# Fitting a two-helix minibinder to Hlac_1856

A glutamate on the target, the UPF0201 protein Hlac_1856, sat between the two helices of a 66-residue minibinder, within reach of both charged and nonpolar side chains.

Target sequence: MIYSIDVRIEAPVRDTEVTDRVADAIRNVFPDAEPIHEDGRLVAEGHTLDAFSDVLHEQEILDTARRVFLQNSTDEGFDFSLKKQAAFEGVVNFAVGEPDELGEVNVEVRIREPDVEAFIDYVAPETDEGRPVDPVREYGDRVDPEDIDY

Starting binder: MSLREQIKEIAETAQDLFKKQMDKARKEAKKSGTKEAYDRLHEQFNAQQKKYQAFNKKLRKELAEQ

Computed backbone of the complex, before any changes:
């Protein structure tokens, strides 16, 4: 797909952490990232998510990723956070709620082209069990509390 | 070695132990390659993550009091 986006990745580096290990956590999930240490955090900027999408496919987490992206989206893009220690192991584990003591890998995606929903369909496609994307979903069960099973 | 440096060394060791513990689980999930295996891995990460974060909270409190 041809697309135009801005990606900003940020993770705090706590005083009990090693900066290079936090950078490894970012690069293990975002292989093209080049984090720069500034003022107690690492920051990376990029324009693609193809490598990240490949990780989502490999780790069988597309359905979860899609849900997270849709739940945290606006017409300008979407945001999400990843558990830092899972990322250090090269594992994508989405973080929700209050940040962990050591903080998290925070990601902001801003989308110029195409629209947000079309880009989410590209990066985290439905893996579905025979159910196509339903236009009515946008109005009815867009955010279904029943899908938040604990 | 100062107390501050000792606390930082303890924190690094704890991360190394966390990594060793989870390396085996991660490799098993990748070997299987199934959604069920990765779901189990995420559950294991969530459980160990809580302990790891609580431990680091204590160390960071001690470090701040130095």
């Amino acid at each position: 797909m041809i697309y135009s986006i801005d990606v900003r990745i940020e993770a705090p580096v706590r005083d009990t952490e090693v900066t290079d290990r936090v950078a490894d956590a970012i690069r293990n999930v975002f292989p093209d990232a080049e984090p720069i240490h500034e003022d107690g955090r690492l920051v990376a900027e990029g324009h693609t998510l193809d490598a990240f999408s490949d990780v989502l496919h490999e780790q069988e987490i597309l359905d979860t990723a899609r849900r997270v992206f849709l739940q945290n989206s606006t017409d300008e893009g979407f945001d999400f956070s990843l558990k830092k220690q899972a990322a250090f192991e090269g594992v994508v584990n989405f973080a929700v709620g209050e940040p962990d003591e050591l903080g998290e890998v925070n990601v902001e995606v801003r989308i110029r082209e195409p629209d947000v929903e079309a880009f989410i369909d590209y990066v985290a496609p439905e893996t579905d069990e025979g159910r196509p994307v339903d236009p009515v979903r946008e109005y009815g069960d867009r955010v279904d509390p029943e899908d938040i099973d604990y | 070695m100062s107390l501050r440096e000792q606390i930082k060394e303890i924190a690094e060791t704890a991360q190394d132990l966390f990594k060793k513990q989870m390396d085996k689980a991660r490799k098993e999930a990748k070997k299987s390659g199934t959604k069920e295996a990765y779901d189990r891995l995420h559950e294991q990460f969530n459980a160990q993550q809580k302990k790891y974060q609580a431990f680091n909270k204590k160390l960071r409190k001690e470090l701040a009091e130095q």

That glutamate was target E89. Binder helix 1 ran past it from target T16 and R21, while helix 2 stretched from target E60 across N93 to D100 and E101. None of these binders was made or assayed; all structures and binding effects are predictions. Each mutant was built from and compared with the baseline, meaning the best design up to that point.

## The rims, the central loop and the binder's tail

Next to the baseline, the K35R mutant was predicted to bind the target less well. Binder K35, early in helix 2, had rested against target E60, whereas arginine formed a salt bridge with target D63 instead. The new charge pair apparently did not make up for the lost packing, and lysine stayed.

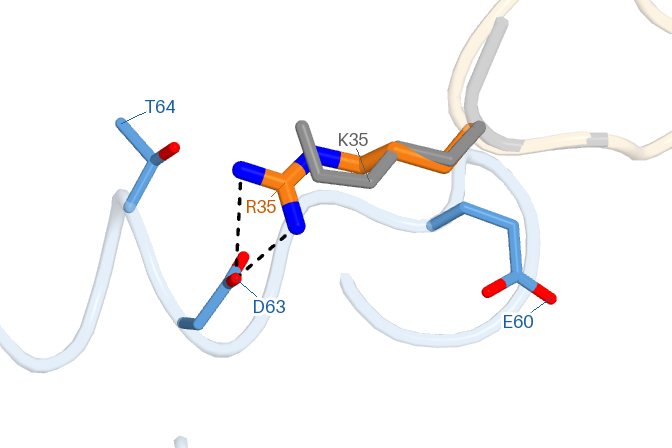
K35R near target E60, D63 and T64, with the old binder laid onto the new pose, the old side chain gray, the new one orange and target residues blue. Each close-up shows one of several predicted models, with close polar atoms joined by dashes; only those that persist from model to model count as bonds in the text.

Introduced into helix 1, A11S gave a predicted affinity that was essentially conserved. Serine kept alanine's contact with target T16 and added a hydrogen bond to its backbone, but binder Q53 lost its hold on target L102. Gains and losses may have cancelled, and the change was not kept.

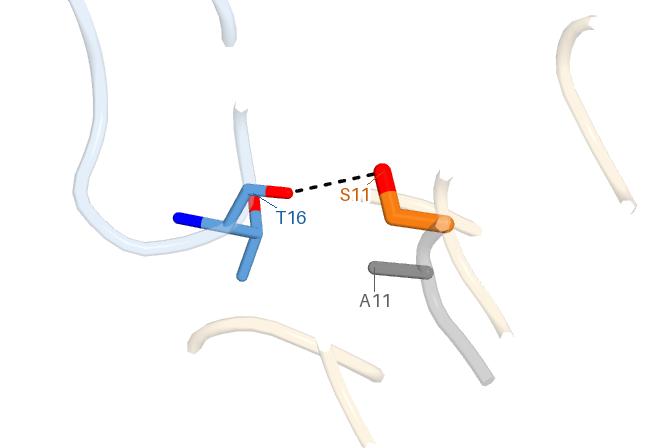
A11S beside target T16.

In the H42Q mutant, the modelled interaction with the target was strengthened. On helix 2, histidine had touched target I61 and N93 and hydrogen-bonded to the backbone of V92. Glutamine gave up I61, kept the other contacts and added a hydrogen bond to N93, while binder N46 lost its own. A flexible amide, able to both donate and accept hydrogen bonds, probably suited this polar loop. H42Q entered the baseline.

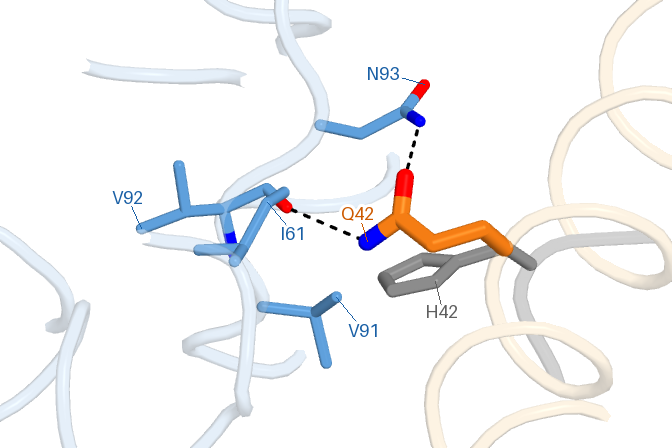
H42Q among target I61, V91, V92 and N93.

According to the calculations, Q66L appeared to compromise binding severely. Binder Q66, the last residue of the chain, had no lasting contact with the target, and the mutant could not be placed reliably. The contacts therefore offered no explanation, and the change was dropped.

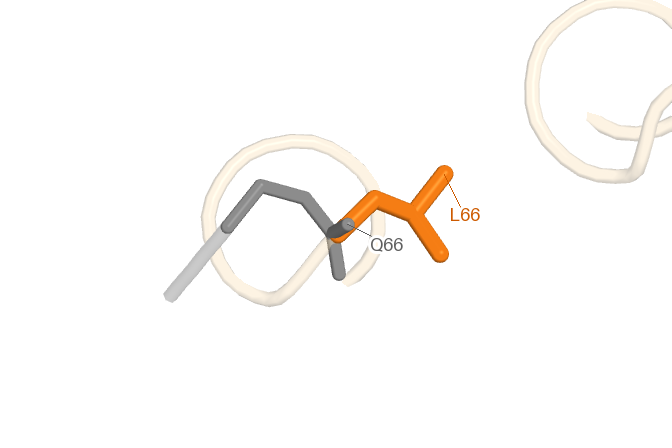
Q66L, with no target residue near enough to be drawn.

## The acidic patches and the face of helix 1

Compared with the baseline, R60K was predicted to bind far more weakly. Late in helix 2, binder R60 had lain against target R14, T16 and E101, forming salt bridges with both D15 and E101. Lysine kept only the E101 bridge. Positive charge alone seemed insufficient, perhaps because it takes arginine's broad guanidinium group to span the two target loops. Arginine stayed.

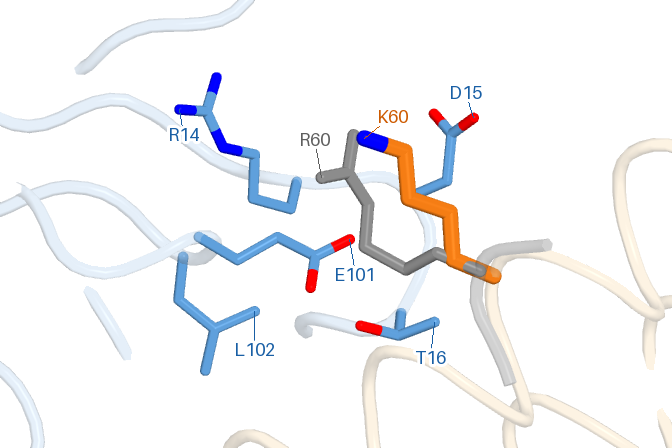
R60K with target R14, D15, T16, E101 and L102.

Placed in helix 2, Y38W improved the computed affinity. Tryptophan lay against target Q59 and E60, as tyrosine had, and added a hydrogen bond to the backbone of target E58. The indole ring probably supplied a well-positioned donor without sacrificing a flat packing surface. Y38W joined H42Q in the baseline.

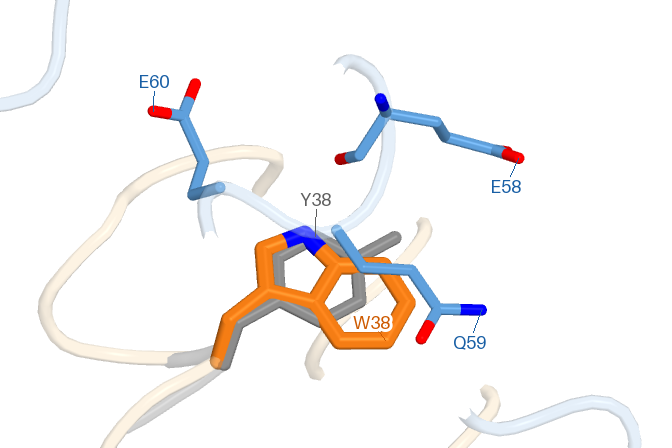
Y38W beside target E58, Q59 and E60.

In the Q15N mutant, the predicted interaction was weakened. From helix 1, binder Q15 had hydrogen-bonded to target R21 and Q85 and leaned on F88. Asparagine only grazed R21 and F88. It carries the same amide on a side chain one carbon shorter, so lost reach was the likely cause, and glutamine was retained.

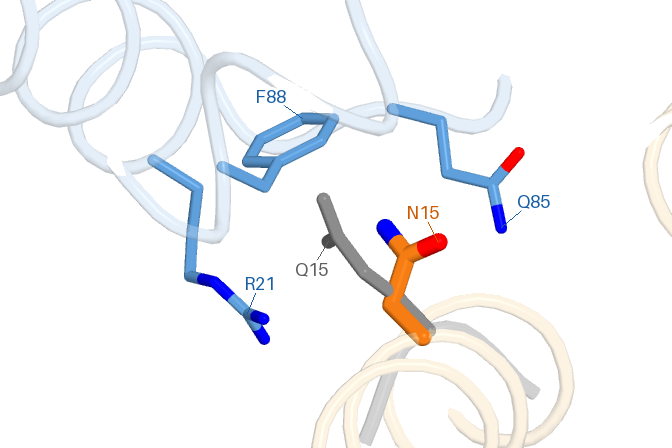
Q15N with target R21, Q85 and F88.

Tried again on the current baseline, K35R appeared neutral for computed binding. Arginine again paired with target D63 and this time kept the packing against target E60, though not lysine's hydrogen bond to that backbone. The retained packing may explain the milder result, a reminder that a change can depend on its surroundings. It was not adopted.

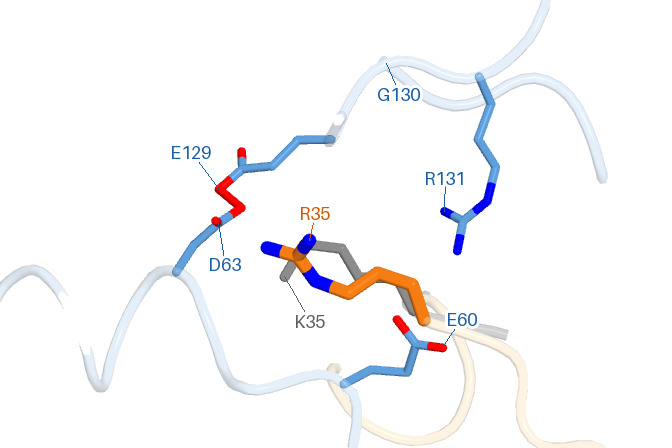
K35R with target E60, D63, E129, G130 and R131.

Next to the baseline, K57R was expected to bind about equally well. Binder K57 on helix 2 already touched target E101, and arginine added a salt bridge to it. Since binder R60 was also paired with that glutamate, another positive partner may have had little to offer. Lysine stayed.

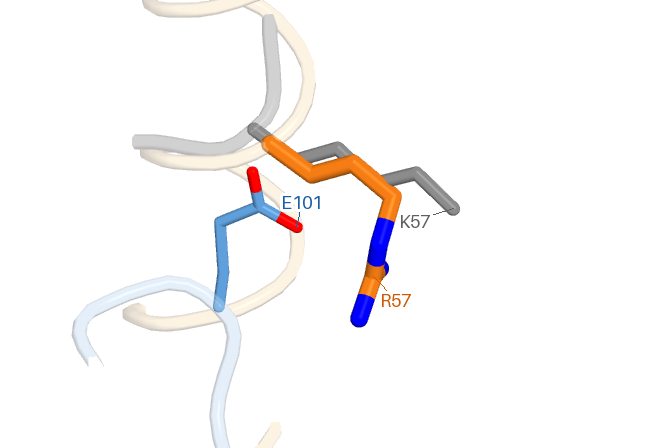
K57R beside target E101.

## Along helix 2

Introduced into the binder, W38A sharply reduced the predicted affinity. Alanine lost tryptophan's hydrogen bond to the target E58 backbone and scarcely reached Q59 and E60, and binder K35 also stopped packing against E60. Together with the tyrosine comparison, this suggested that the patch rewarded a large aromatic surface. Tryptophan was retained.

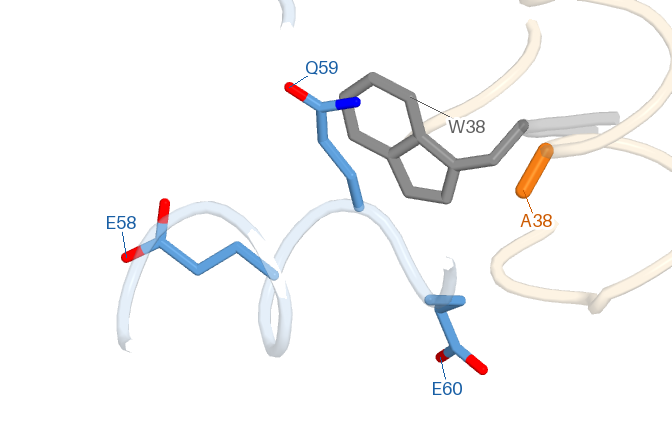
W38A beside target E58, Q59 and E60.

In the Q42D mutant, the computed interaction was weakened. Aspartate still hydrogen-bonded to target N93 but lost glutamine's packing there and its bond to the V92 backbone. Histidine and glutamine can both donate to a backbone carbonyl, whereas the shorter, charged aspartate cannot, which plausibly explained the loss. Glutamine stayed.

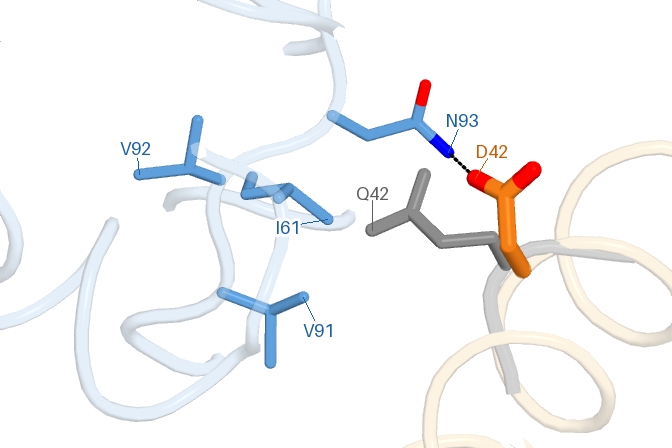
Q42D among target I61, V91, V92 and N93.

In the predictions, R60S appeared to compromise binding. Serine merely brushed target T16, giving up the salt bridges to D15 and E101 and a hydrogen bond to the E101 backbone. This again pointed to arginine's reach, although the contacts did not explain why lysine had fared worse than serine. The baseline was unchanged.

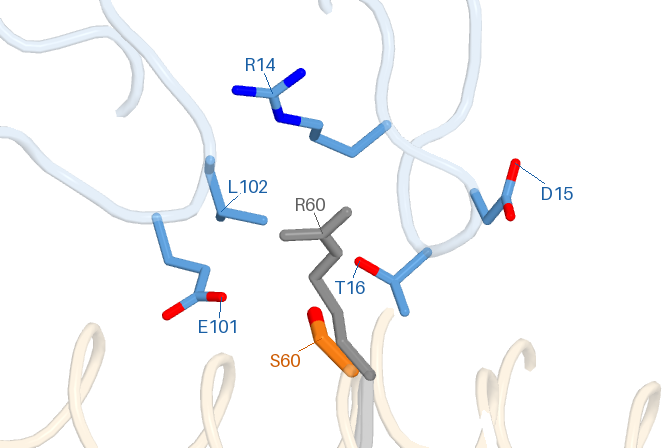
R60S with target R14, D15, T16, E101 and L102.

## Around target D100 and E89

Set against the baseline, Q49K was predicted to bind far worse. Midway along helix 2, binder Q49 had touched target K83 and hydrogen-bonded to D100. The mutant had no dependable bound arrangement, so its contacts could not be read. Repulsion from target K83 was one possible cause, and the change was discarded.

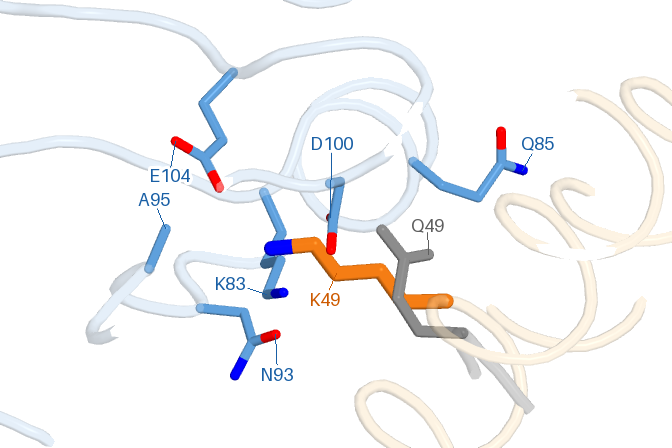
Q49K laid onto the earlier design's pose, near target K83, Q85, N93 and D100.

At the same position, Q49L gave a lower modelled affinity. Leucine nestled against target K83 and Q85 but could not hydrogen-bond to D100, and binder Q53 lost its bonds to the backbone of target E101 and L102. Nonpolar packing seemed a poor substitute for these polar links, so leucine was not kept.

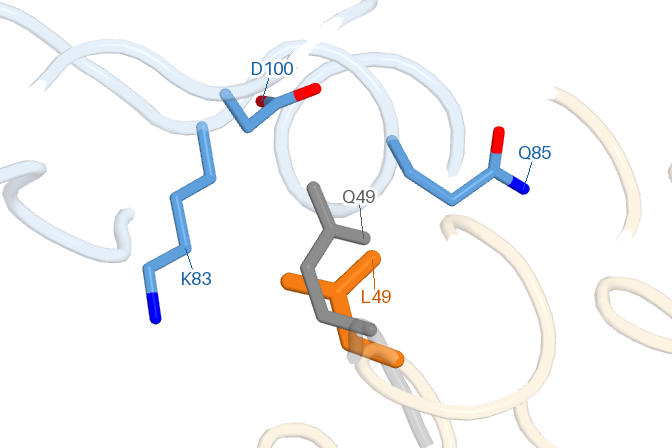
Q49L with target K83, Q85 and D100.

In the Q49N mutant, the predicted interaction was strengthened. Asparagine kept the hydrogen bond to target D100 but no longer touched K83, while binder F45 traded contact with target E89 for K83 and Q85. The shorter amide may have preserved the polar link while leaving room for that ring. Q49N was carried into the baseline.

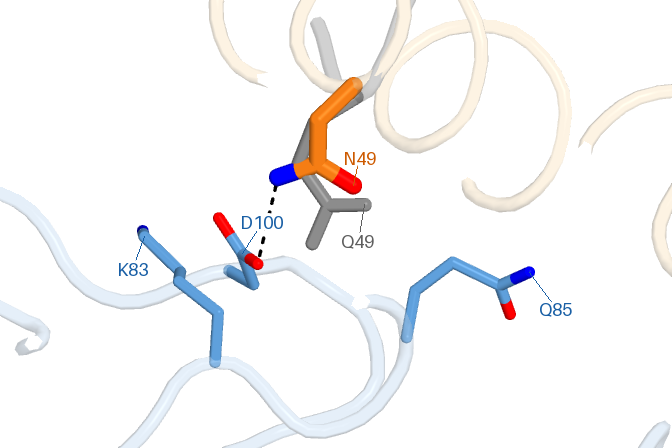
Q49N with target K83, Q85 and D100.

By the calculations, M22Y appeared to weaken binding. Binder M22 on helix 1 had rested on target E89, whereas tyrosine found no consistent partner on the target. Binder K19 gained a salt bridge with E89, but binder D23 brought a like charge close to it. The rigid ring probably fitted less easily than flexible methionine, which stayed.

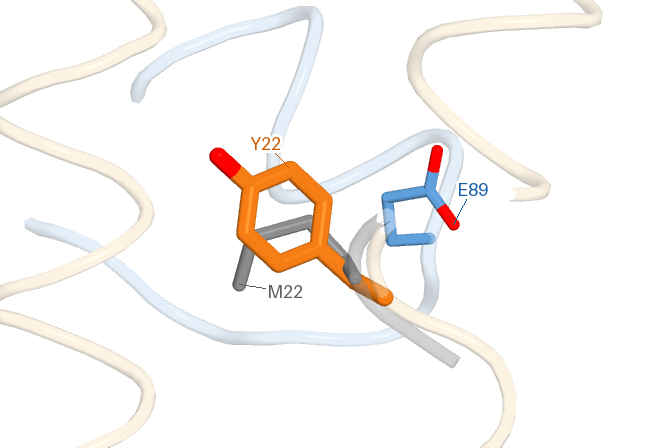
M22Y near target E89.

## The whole interface

The best design was Y38W+H42Q+Q49N. It was predicted to bind far better than the starting binder, and its interface was modelled with confidence.

Final binder: MSLREQIKEIAETAQDLFKKQMDKARKEAKKSGTKEAWDRLQEQFNAQNKKYQAFNKKLRKELAEQ

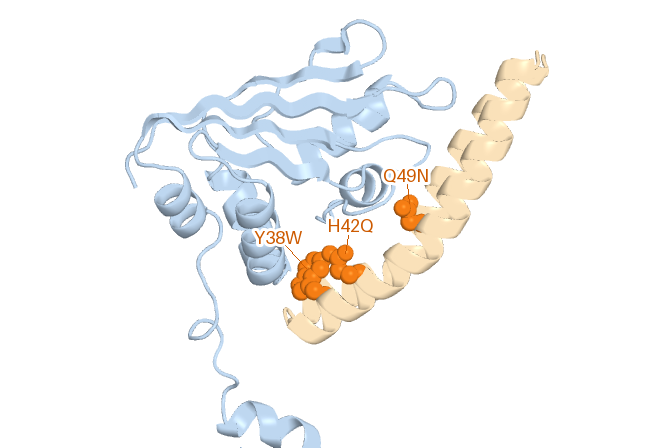
The final complex, with the target pale blue, the binder pale orange and the side chains changed by Y38W+H42Q+Q49N as orange spheres.

On binder helix 2, the predictions favored a large aromatic with a hydrogen-bond donor at position 38, facing target E58 to E60. They preferred neutral amides of the appropriate length in the middle: glutamine at 42 for target V92 and N93, and asparagine at 49 for target D100, with binder F45 packed between them. Position 60 called for arginine, bridging target D15 and E101. On helix 1, they favored glutamine at 15, reaching target R21 and Q85, and methionine at 22 against target E89.

The predictions argued against shortening binder residues 15, 38 or 60, and against aspartate at 42, lysine or leucine at 49, tyrosine at 22 and, for unclear reasons, leucine at 66. Extra salt bridges from binder positions 35 and 57 brought no predicted gain. Acidic as this site is, the modelled improvements came from uncharged side chains whose size and hydrogen bonding suited the nearby surface.